# Recognizing a charged face of a pentapeptide repeat protein

The site on this pentapeptide repeat-containing protein from Micrococcales posed a problem of mixed charge. Its strands and loops set acidic side chains beside arginines, with few nonpolar groups among them, so a binder had to meet both signs of charge while competing with water. The starting binder was a helical minibinder of 94 residues.

Target: MARSSSPLAPRISAPDLPTHLEDGERPRRGGDHFQLAWSEWAQTTDASHATFTECALRGVSVDHLDLTGAVLVDVDIAQLRATTITGRGSRLRRVRISGGRIGTLDLGGADVDEVELRGIRIDYLALAGSRVTDLLVSGCTIGTLDLPQATLSRIAFADSRADDVDTRAMRAKDVDLRGLEALSYLDPAALRDATLSARQVEHLAPALAAALGIRVLG

Starting binder: MSKELKRRLEELLEKAKDVVERERRGEDPEALQKEAQEYAKEFLEAIKSADLSEKQEEIYREFEGEFEELFEEGAPPSFILEAMDKAYKKAKKA

This is the structural model for those sequences.
């Protein structure tokens, strides 16, 4: 085991894409999509149980995107606009999502590995019961970050904020929250093994004291 | 690539997919990891003994290194399957 006082940083490789991608036809439920790019999908798109390998989404706008059980490997997603993305039980490896805006991104029960979220507004990011390894969140604004029962390893934030973070029963290893300005944590006692700055701890001190049964007055 | 090689590789991919599914259902993870590694080794052996085009050989040599890293790291079956699938798709398209 390393003797470092700092949490291990996420180890992230950019999606490995060929220089040129062909334009894809409409994605299909259960479809196998390889080395394709899209700029337009139907407002309601069913790509559940589909596989995307070495693919790119470039300015796609949807109302509802179903990625339930989908597999994304080496996928670059730029300027995505979506009201709801349902990705429960999906598997993501080496995925970058940059820019754009998402209402709900539901990755409950998903396996998330080597993923980068950059410069996105997300109203609700659900990772309940997920397994997340090597995640970097930079320049993002998140309404609710939902992590109950998630298993987290090597997670970092940079220049990001969240309104509410639900941490109940999460298991953390090398989770660096110093780059996340969060207004509240639902269960601050569940921050075991996460890393905060001294300033963040000072801000949370009344809530942490209350969790220990210490009364805070004045 | 030959019809025989294609069928063998696809067979191994299906076996690896089964391992991943069993892992998600909660079967013994240590045993499943070893099983997935064995299918990946058979995948590589089939490729090494085949008469491939120069492009296909280059692609599989690149993935040989990735498989070695995955084995050394004790990577889960899903990572092994993903590497096998990606290698097959690239070689088939080449």
């Amino acid at each position: 085991m390393a003797r470092s006082s700092s949490p291990l940083a996420p180890r992230i490789s950019a999606p490995d894409l060929p220089t040129h991608l062909e334009d894809g036809e409409r994605p299909r439920r259960g479809g196998d999509h390889f080395q394709l790019a899209w700029s337009e999908w139907a407002q309601t798109t069913d790509a559940s149980h589909a596989t995307f390998t070495e693919c790119a989404l470039r300015g796609v706008s949807v109302d509802h995107l179903d990625l339930t059980g989908a597999v994304l490997v080496d996928v670059d997603i730029a300027q995505l606009r979506a009201t709801t993305i349902t990705g429960r039980g999906s598997r993501l490896r080496r995925v970058r999502i940059s820019g754009g805006r998402i209402g709900t991104l539901d990755l409950g029960g998903a396996d998330v590995d080597e993923v980068e979220l950059r410069g996105i507004r997300i109203d609700y990011l659900a990772l309940a019961g997920s397994r997340v390894t090597d995640l970097l969140v930079s320049g993002c604004t998140i309404g609710t970050l939902d992590l109950p029962q998630a298993t987290l390893s090597r997670i970092a934030f940079a220049d990001s904020r969240a309104d509410d973070v639900d941490t109940r029963a999460m298991r953390a290893k090398d989770v660096d929250l110093r780059g996340l300005e969060a207004l509240s944590y639902l269960d601050p006692a569940a921050l075991r093994d996460a890393t905060l700055s001294a300033r963040q701890v000072e801000h949370l001190a009344p809530a942490l004291a209350a969790a220990l049964g210490i009364r805070v007055l004045g | 690539m030959s019809k025989e090689l294609k069928r063998r590789l696809e067979e191994l991919l299906e076996k690896a997919k089964d391992v991943v599914e069993r892992e998600r259902r909660g079967e013994d993870p240590e045993a499943l990891q070893k099983e997935a590694q064995e299918y990946a080794k058979e995948f590589l052996e089939a490729i090494k003994s085949a008469d491939l085009s120069e492009k296909q050989e280059e692609i599989y040599r690149e993935f040989e290194g990735e498989f070695e890293e995955l084995f050394e790291e004790g990577a889960p079956p899903s990572f092994i399957l993903e590497a096998m699938d990606k290698a097959y798709k690239k070689a088939k398209k080449a």

In the starting complex, the binder's fourth helix made most of the contacts, with help from R24 on the first. Each mutant was built from the best design so far, called the reference, and compared with it. All structures and effects described here were computed predictions and may not reflect real binding.

## E82→D and K90→Y

The complex with the binder bearing E82→D and K90→Y was predicted to be tighter than the starting one. Binder K90 had formed salt bridges with target D16 and E54, whereas Y90 packed against F34 and E54 and hydrogen-bonded to Q35 and E54. The shorter D82 kept its bridge to target R91 but let go of V73 and R93, and binder E66 and L70 took up R93. Tyrosine's combination of ring and hydroxyl plausibly suited this partly aromatic patch, though neither substitution was tested alone. This mutant became the reference.

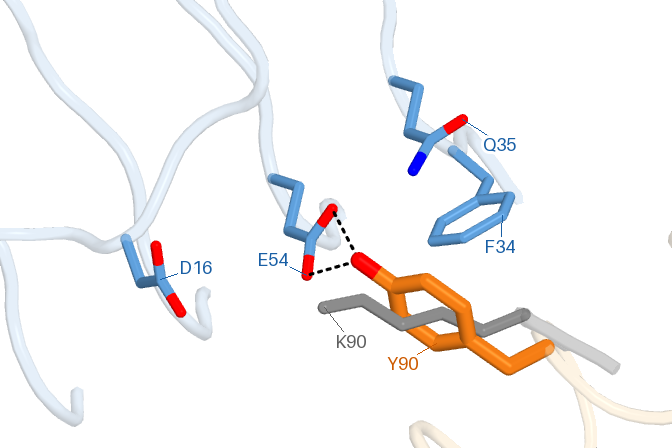
K90→Y near target D16, F34, Q35 and E54, with the old side chain gray, the new one orange and target residues blue. Only one of the repeated predictions is pictured each time, with dashes for its possible hydrogen bonds; a bond that most other predictions lack is treated as absent in the text.

## E10→K and R24→F

The predicted affinity class for E10→K with R24→F was severely compromised. Binder E10 had made no steady contact, and R24 had lain near the like charge of target R91. No reliable pose emerged, and the old contacts did not explain why. The reference stood.

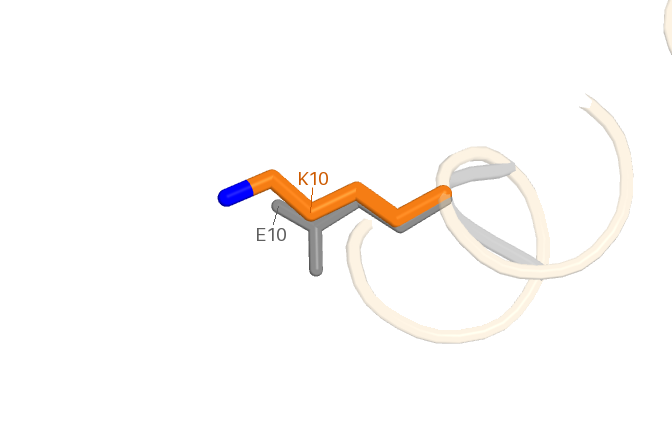
E10→K, laid onto the earlier pose, with no target residue close enough to draw.

## P76→A, S78→G and F79→M

Modelled with the target, the P76→A, S78→G, F79→M mutant seemed a far weaker binder and was discarded. Binder P76 had rested on target R131, S78 on R91, and F79 on R93, D111 and D113. The pose changed, and none of the replacements held a steady contact. Losing the ring and placing a flexible glycine in the helix may both have contributed.

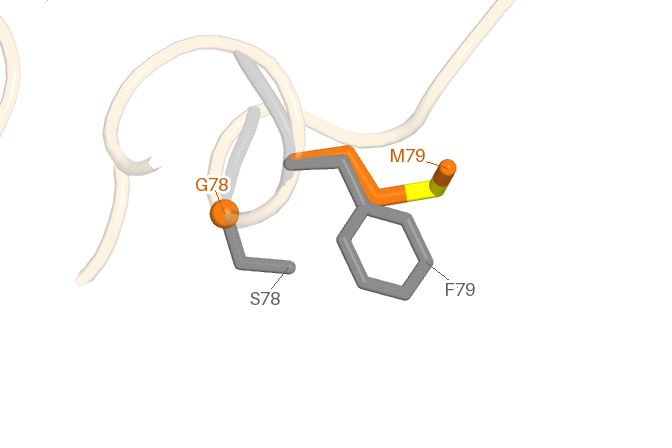
F79→M and S78→G, with the old binder laid onto the new pose and no target residue close enough to draw.

## E66→Y and L70→W

In the presence of E66→Y and L70→W, predicted binding was diminished. Binder E66 had bridged target R93 and R94, but Y66 offered only a hydrogen bond to R94, and W70 lost the leucine's contact with R93. Neutral bulk apparently served these arginines less well, despite contacts gained on the fourth helix. Neither substitution was kept.

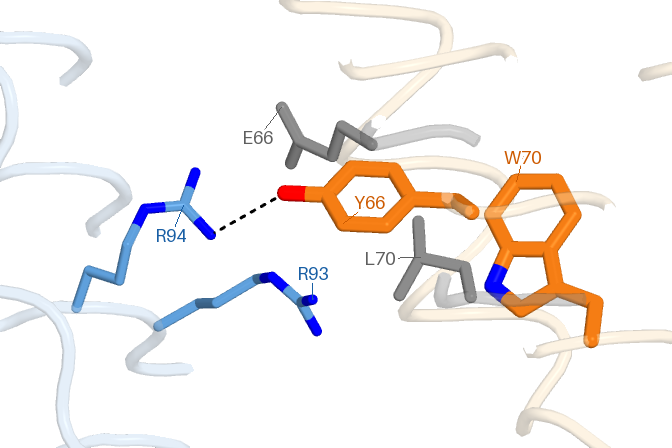
E66→Y and L70→W beside target R93 and R94.

## E73→Y and D85→E

E73→Y with D85→E amounted to a downgrade in expected binding. Binder Y73 packed against target R11, which the glutamate had only grazed, and E85 escaped the aspartate's proximity to target D32. Both looked favorable locally, but binder P76 lost its contact with target R131. The contacts gave no clear explanation, and the reference was retained.

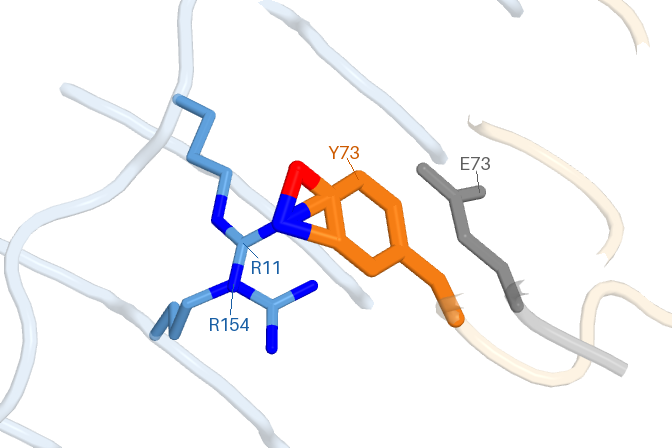
E73→Y with target R11 and R154.

## R24→F and P76→K

With R24→F and P76→K on the binder, predicted binding went up. F24 removed a positive charge from near target R91 and settled against A110, D111 and R131. K76 traded the proline's packing on target R131 for salt bridges to D111 and D113, although it lay near that arginine's charge. Binder E23 now bridged R131, and D82 regained V73 and R93 as binder E66 and L70 disengaged.

R24→F had also been in the unsuccessful E10→K mutant, so its value seemingly depended on the accompanying substitution. The new pair entered the reference.

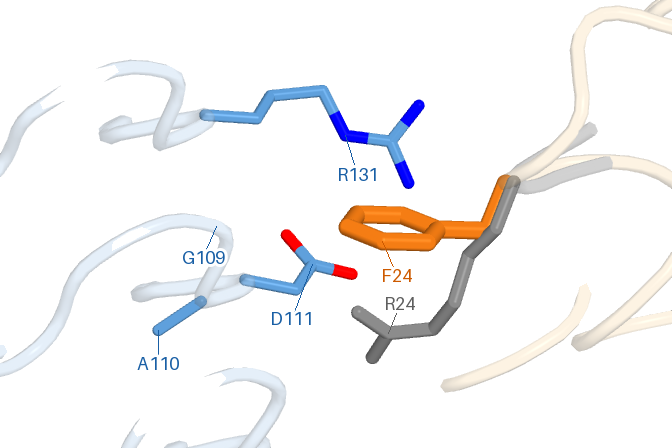
R24→F near target G109, A110, D111 and R131, with the old binder laid onto the new pose.

## F79→L and K93→D

The complex bearing F79→L and K93→D was predicted to be much looser, and no dependable pose was found. Binder F79 had packed against target R93 and D113, while binder K93 had lain on F34 and hydrogen-bonded to Q35. Leucine lacks a flat face for an arginine, and aspartate brought negative charge toward an acidic region, so either could have been responsible. Both were dropped.

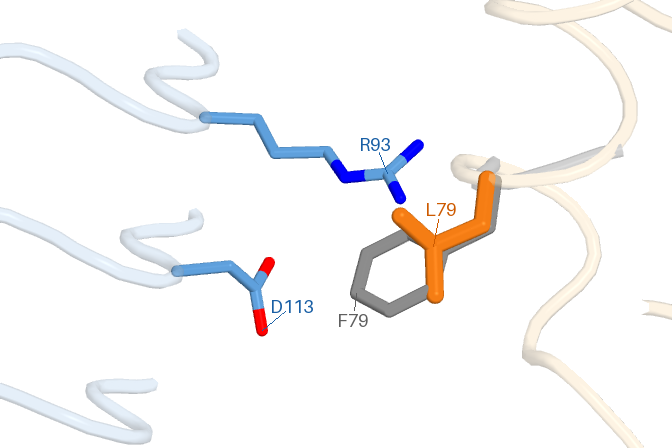
F79→L, laid onto the earlier pose, beside target R93 and D113.

## F79→Y and Y90→F

For F79→Y with Y90→F, the computed affinity class was badly compromised. The pair added a hydroxyl to the ring beside target R93 and D113, and removed one from the ring that had hydrogen-bonded to Q35 and E54. Losing those bonds was a plausible cause, but without a trustworthy pose the two effects could not be separated. The reference was unchanged.

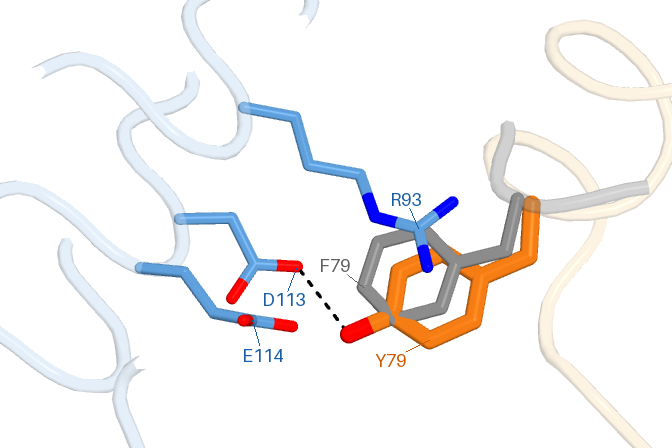
F79→Y with target R93, D113 and E114.

## L81→E and K86→L

The modelled L81→E, K86→L mutant was seemingly a much weaker binder and was set aside. Binder L81 had only brushed target R91, whereas K86 had packed against T53 and E54 and bridged E54 and D74. No pose could be assigned with confidence. Leucine could not pair with those acids, which suggested that the lysine's charge mattered.

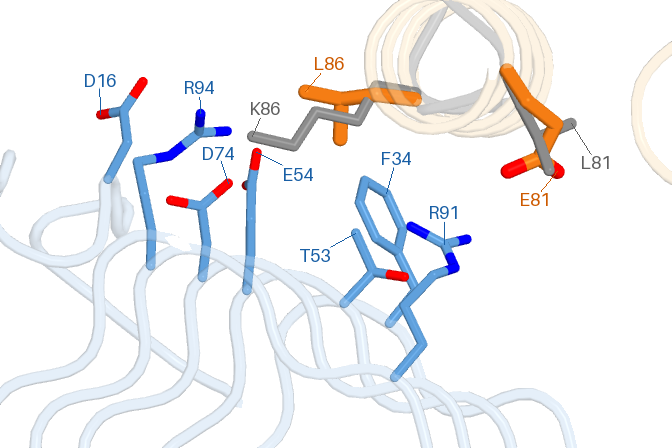
K86→L and L81→E, laid onto the earlier pose, near target T53, E54, D74 and R91.

## L81→A, K86→I and Y90→L

With L81→A, K86→I and Y90→L present, binding appeared greatly diminished in the model. Binder A81 made no steady contact, I86 touched only target T51, and L90 kept only F34. The pose shifted, and binder F24 lost its contacts. Nonpolar replacements had removed the polar bonds to target Q35, E54 and D74, probably freeing the helix to slip. None was carried forward.

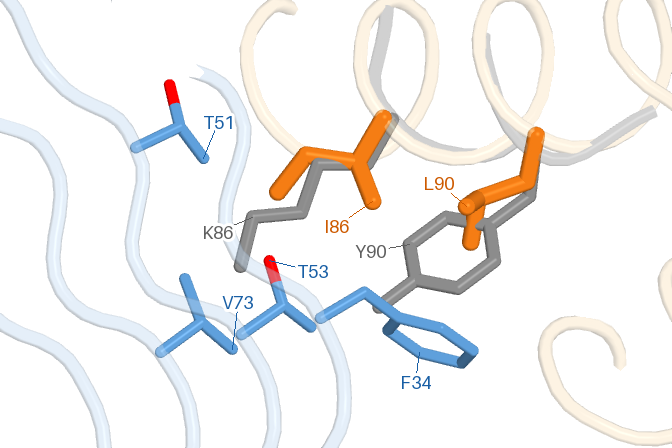
K86→I and Y90→L near target F34, T51, T53 and V73, with the old binder laid onto the new pose.

## F24→Y and K93→E

F24→Y with K93→E was a large downgrade in predicted binding and gave no reliable pose. Binder F24 had sat against target A110, D111 and R131, where a hydroxyl might have fitted poorly. Alternatively, an acid at binder position 93 may again have been a poor substitute for the lysine on target F34 and Q35. The reference stayed.

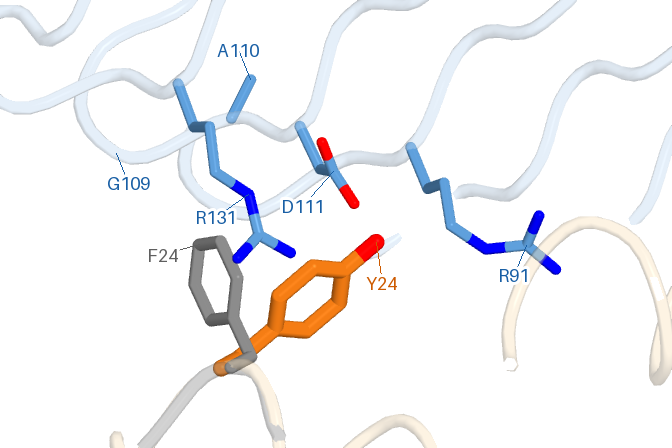
F24→Y, laid onto the earlier pose, among target R91, G109, A110, D111 and R131.

## F24→K and D82→L

F24→K and D82→L on the binder sent computed binding sharply down. K24 found no steady partner, and L82 packed against target V71 and V73 at the cost of the aspartate's bridges to R91 and R93. Binder E23 and K76 also lost bridges to target R131 and D113. Neither the valine packing nor the return of binder E66 and L70 seemed to compensate, and the pair was rejected.

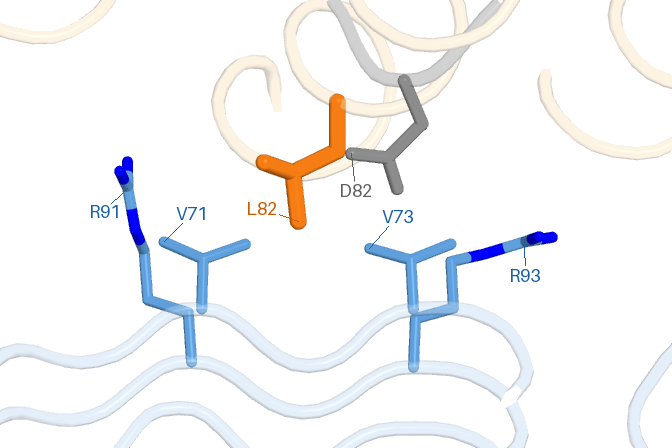
D82→L among target V71, V73, R91 and R93.

## I47→V, S53→N and F79→Y

The complex bearing I47→V, S53→N and F79→Y was predicted to be tighter. Binder positions 47 and 53 made no steady contact before or after. Y79 preserved the packing on target R93 and D113 and added a hydrogen bond to D113, while binder K76 released D111.

The new bond was the likeliest source of the gain, though it was not isolated. The result also pointed to Y90→F as the liability in the earlier F79→Y mutant. All three substitutions joined the reference.

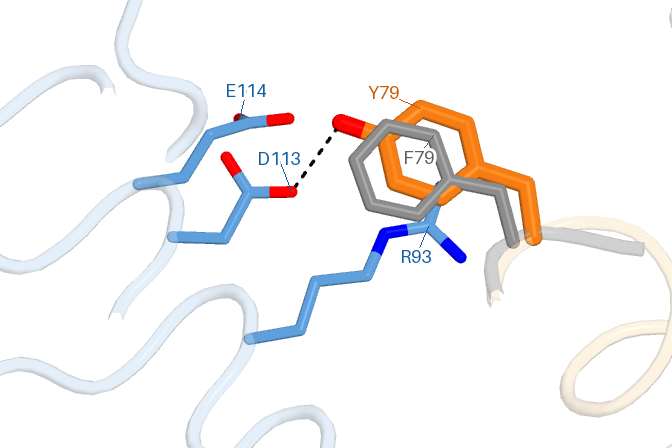
F79→Y beside target R93, D113 and E114.

## L32→A, F63→Y and K89→L

The expected affinity class for L32→A, F63→Y and K89→L was essentially unaltered. Binder positions 32 and 63 had no steady target contact in either form. L89 gave up the lysine's bridge to target D32 and hydrogen bond to T53, but packed against F34 and T53, perhaps an even exchange. The reference was kept.

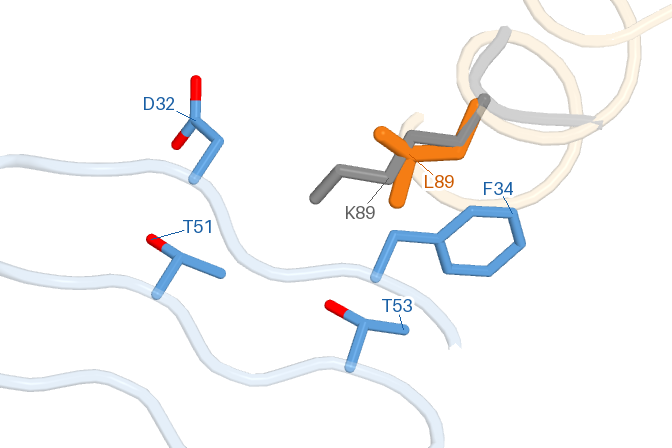
K89→L near target D32, F34, T51 and T53.

## E62→Y, E68→K and Y79→F

In its modelled complex, the E62→Y, E68→K, Y79→F mutant seemed a weaker binder and was not adopted. Binder Y62 gained packing and a hydrogen bond with target D16, K68 made no steady contact, and F79 still packed but lost the hydrogen bond to D113. The pose shifted, separating binder F24 from target A110 and D111, and binder E23 from R131. These losses apparently outweighed the gains.

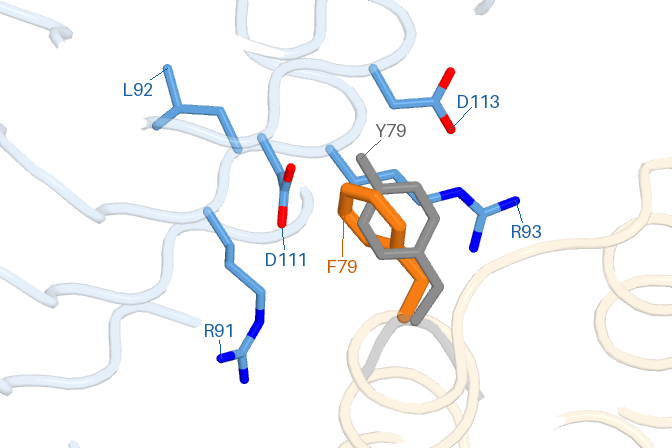
Y79→F near target R91, R93, D111 and D113, with the old binder laid onto the new pose.

## Y79→F and K89→L

In the presence of Y79→F and K89→L, predicted binding was reduced. Binder F79 kept its packing but lost the hydrogen bond to target D113, although K76 regained D111. Binder L89 again exchanged polar bonds for packing. Because K89→L had been tolerated in other company, the missing hydroxyl was the more probable cause. The reference stood.

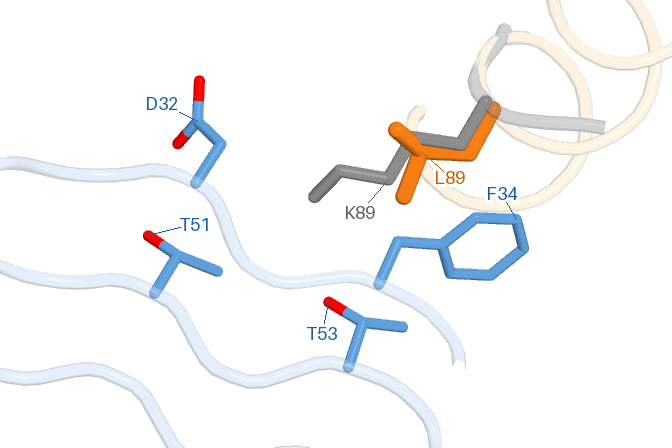
K89→L with target D32, F34, T51 and T53.

## What the target favored

The best design carried R24→F, I47→V, S53→N, P76→K, F79→Y, E82→D and K90→Y. Its interface was modelled with confidence, and its predicted binding was far better than the starting binder's.

Final binder: MSKELKRRLEELLEKAKDVVEREFRGEDPEALQKEAQEYAKEFLEAVKSADLNEKQEEIYREFEGEFEELFEEGAKPSYILDAMDKAYKYAKKA

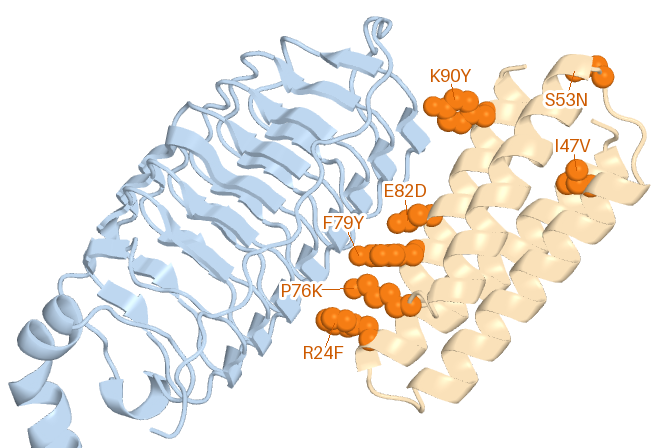
The whole final complex, with the target pale blue, the binder pale orange and side chains that differ from the start as orange spheres.

The predictions favored a fourth helix that matched the target's alternating charges: an acid at binder position 82 for target R91 and R93, and a lysine at 86 for E54 and D74. They favored tyrosines at 79 and 90, whose rings packed against target R93 and F34 while their hydroxyls could bond to D113, and to Q35 and E54. Lysine at binder position 93 supported the contact with F34 and Q35, while position 89 appeared to accept lysine or leucine. At the other end of the site, the preferred arrangement set binder F24 against target A110, D111 and R131, with E23 bridging R131 and K76 bridging D113.

The models disfavored mutants with aliphatic residues at binder positions 79, 82, 86 or 90, acids at 93, or either interface tyrosine stripped of its hydroxyl. Because substitutions always came in groups, these preferences remained inferences, but added nonpolar contact generally did not repay the loss of a well-placed polar bond.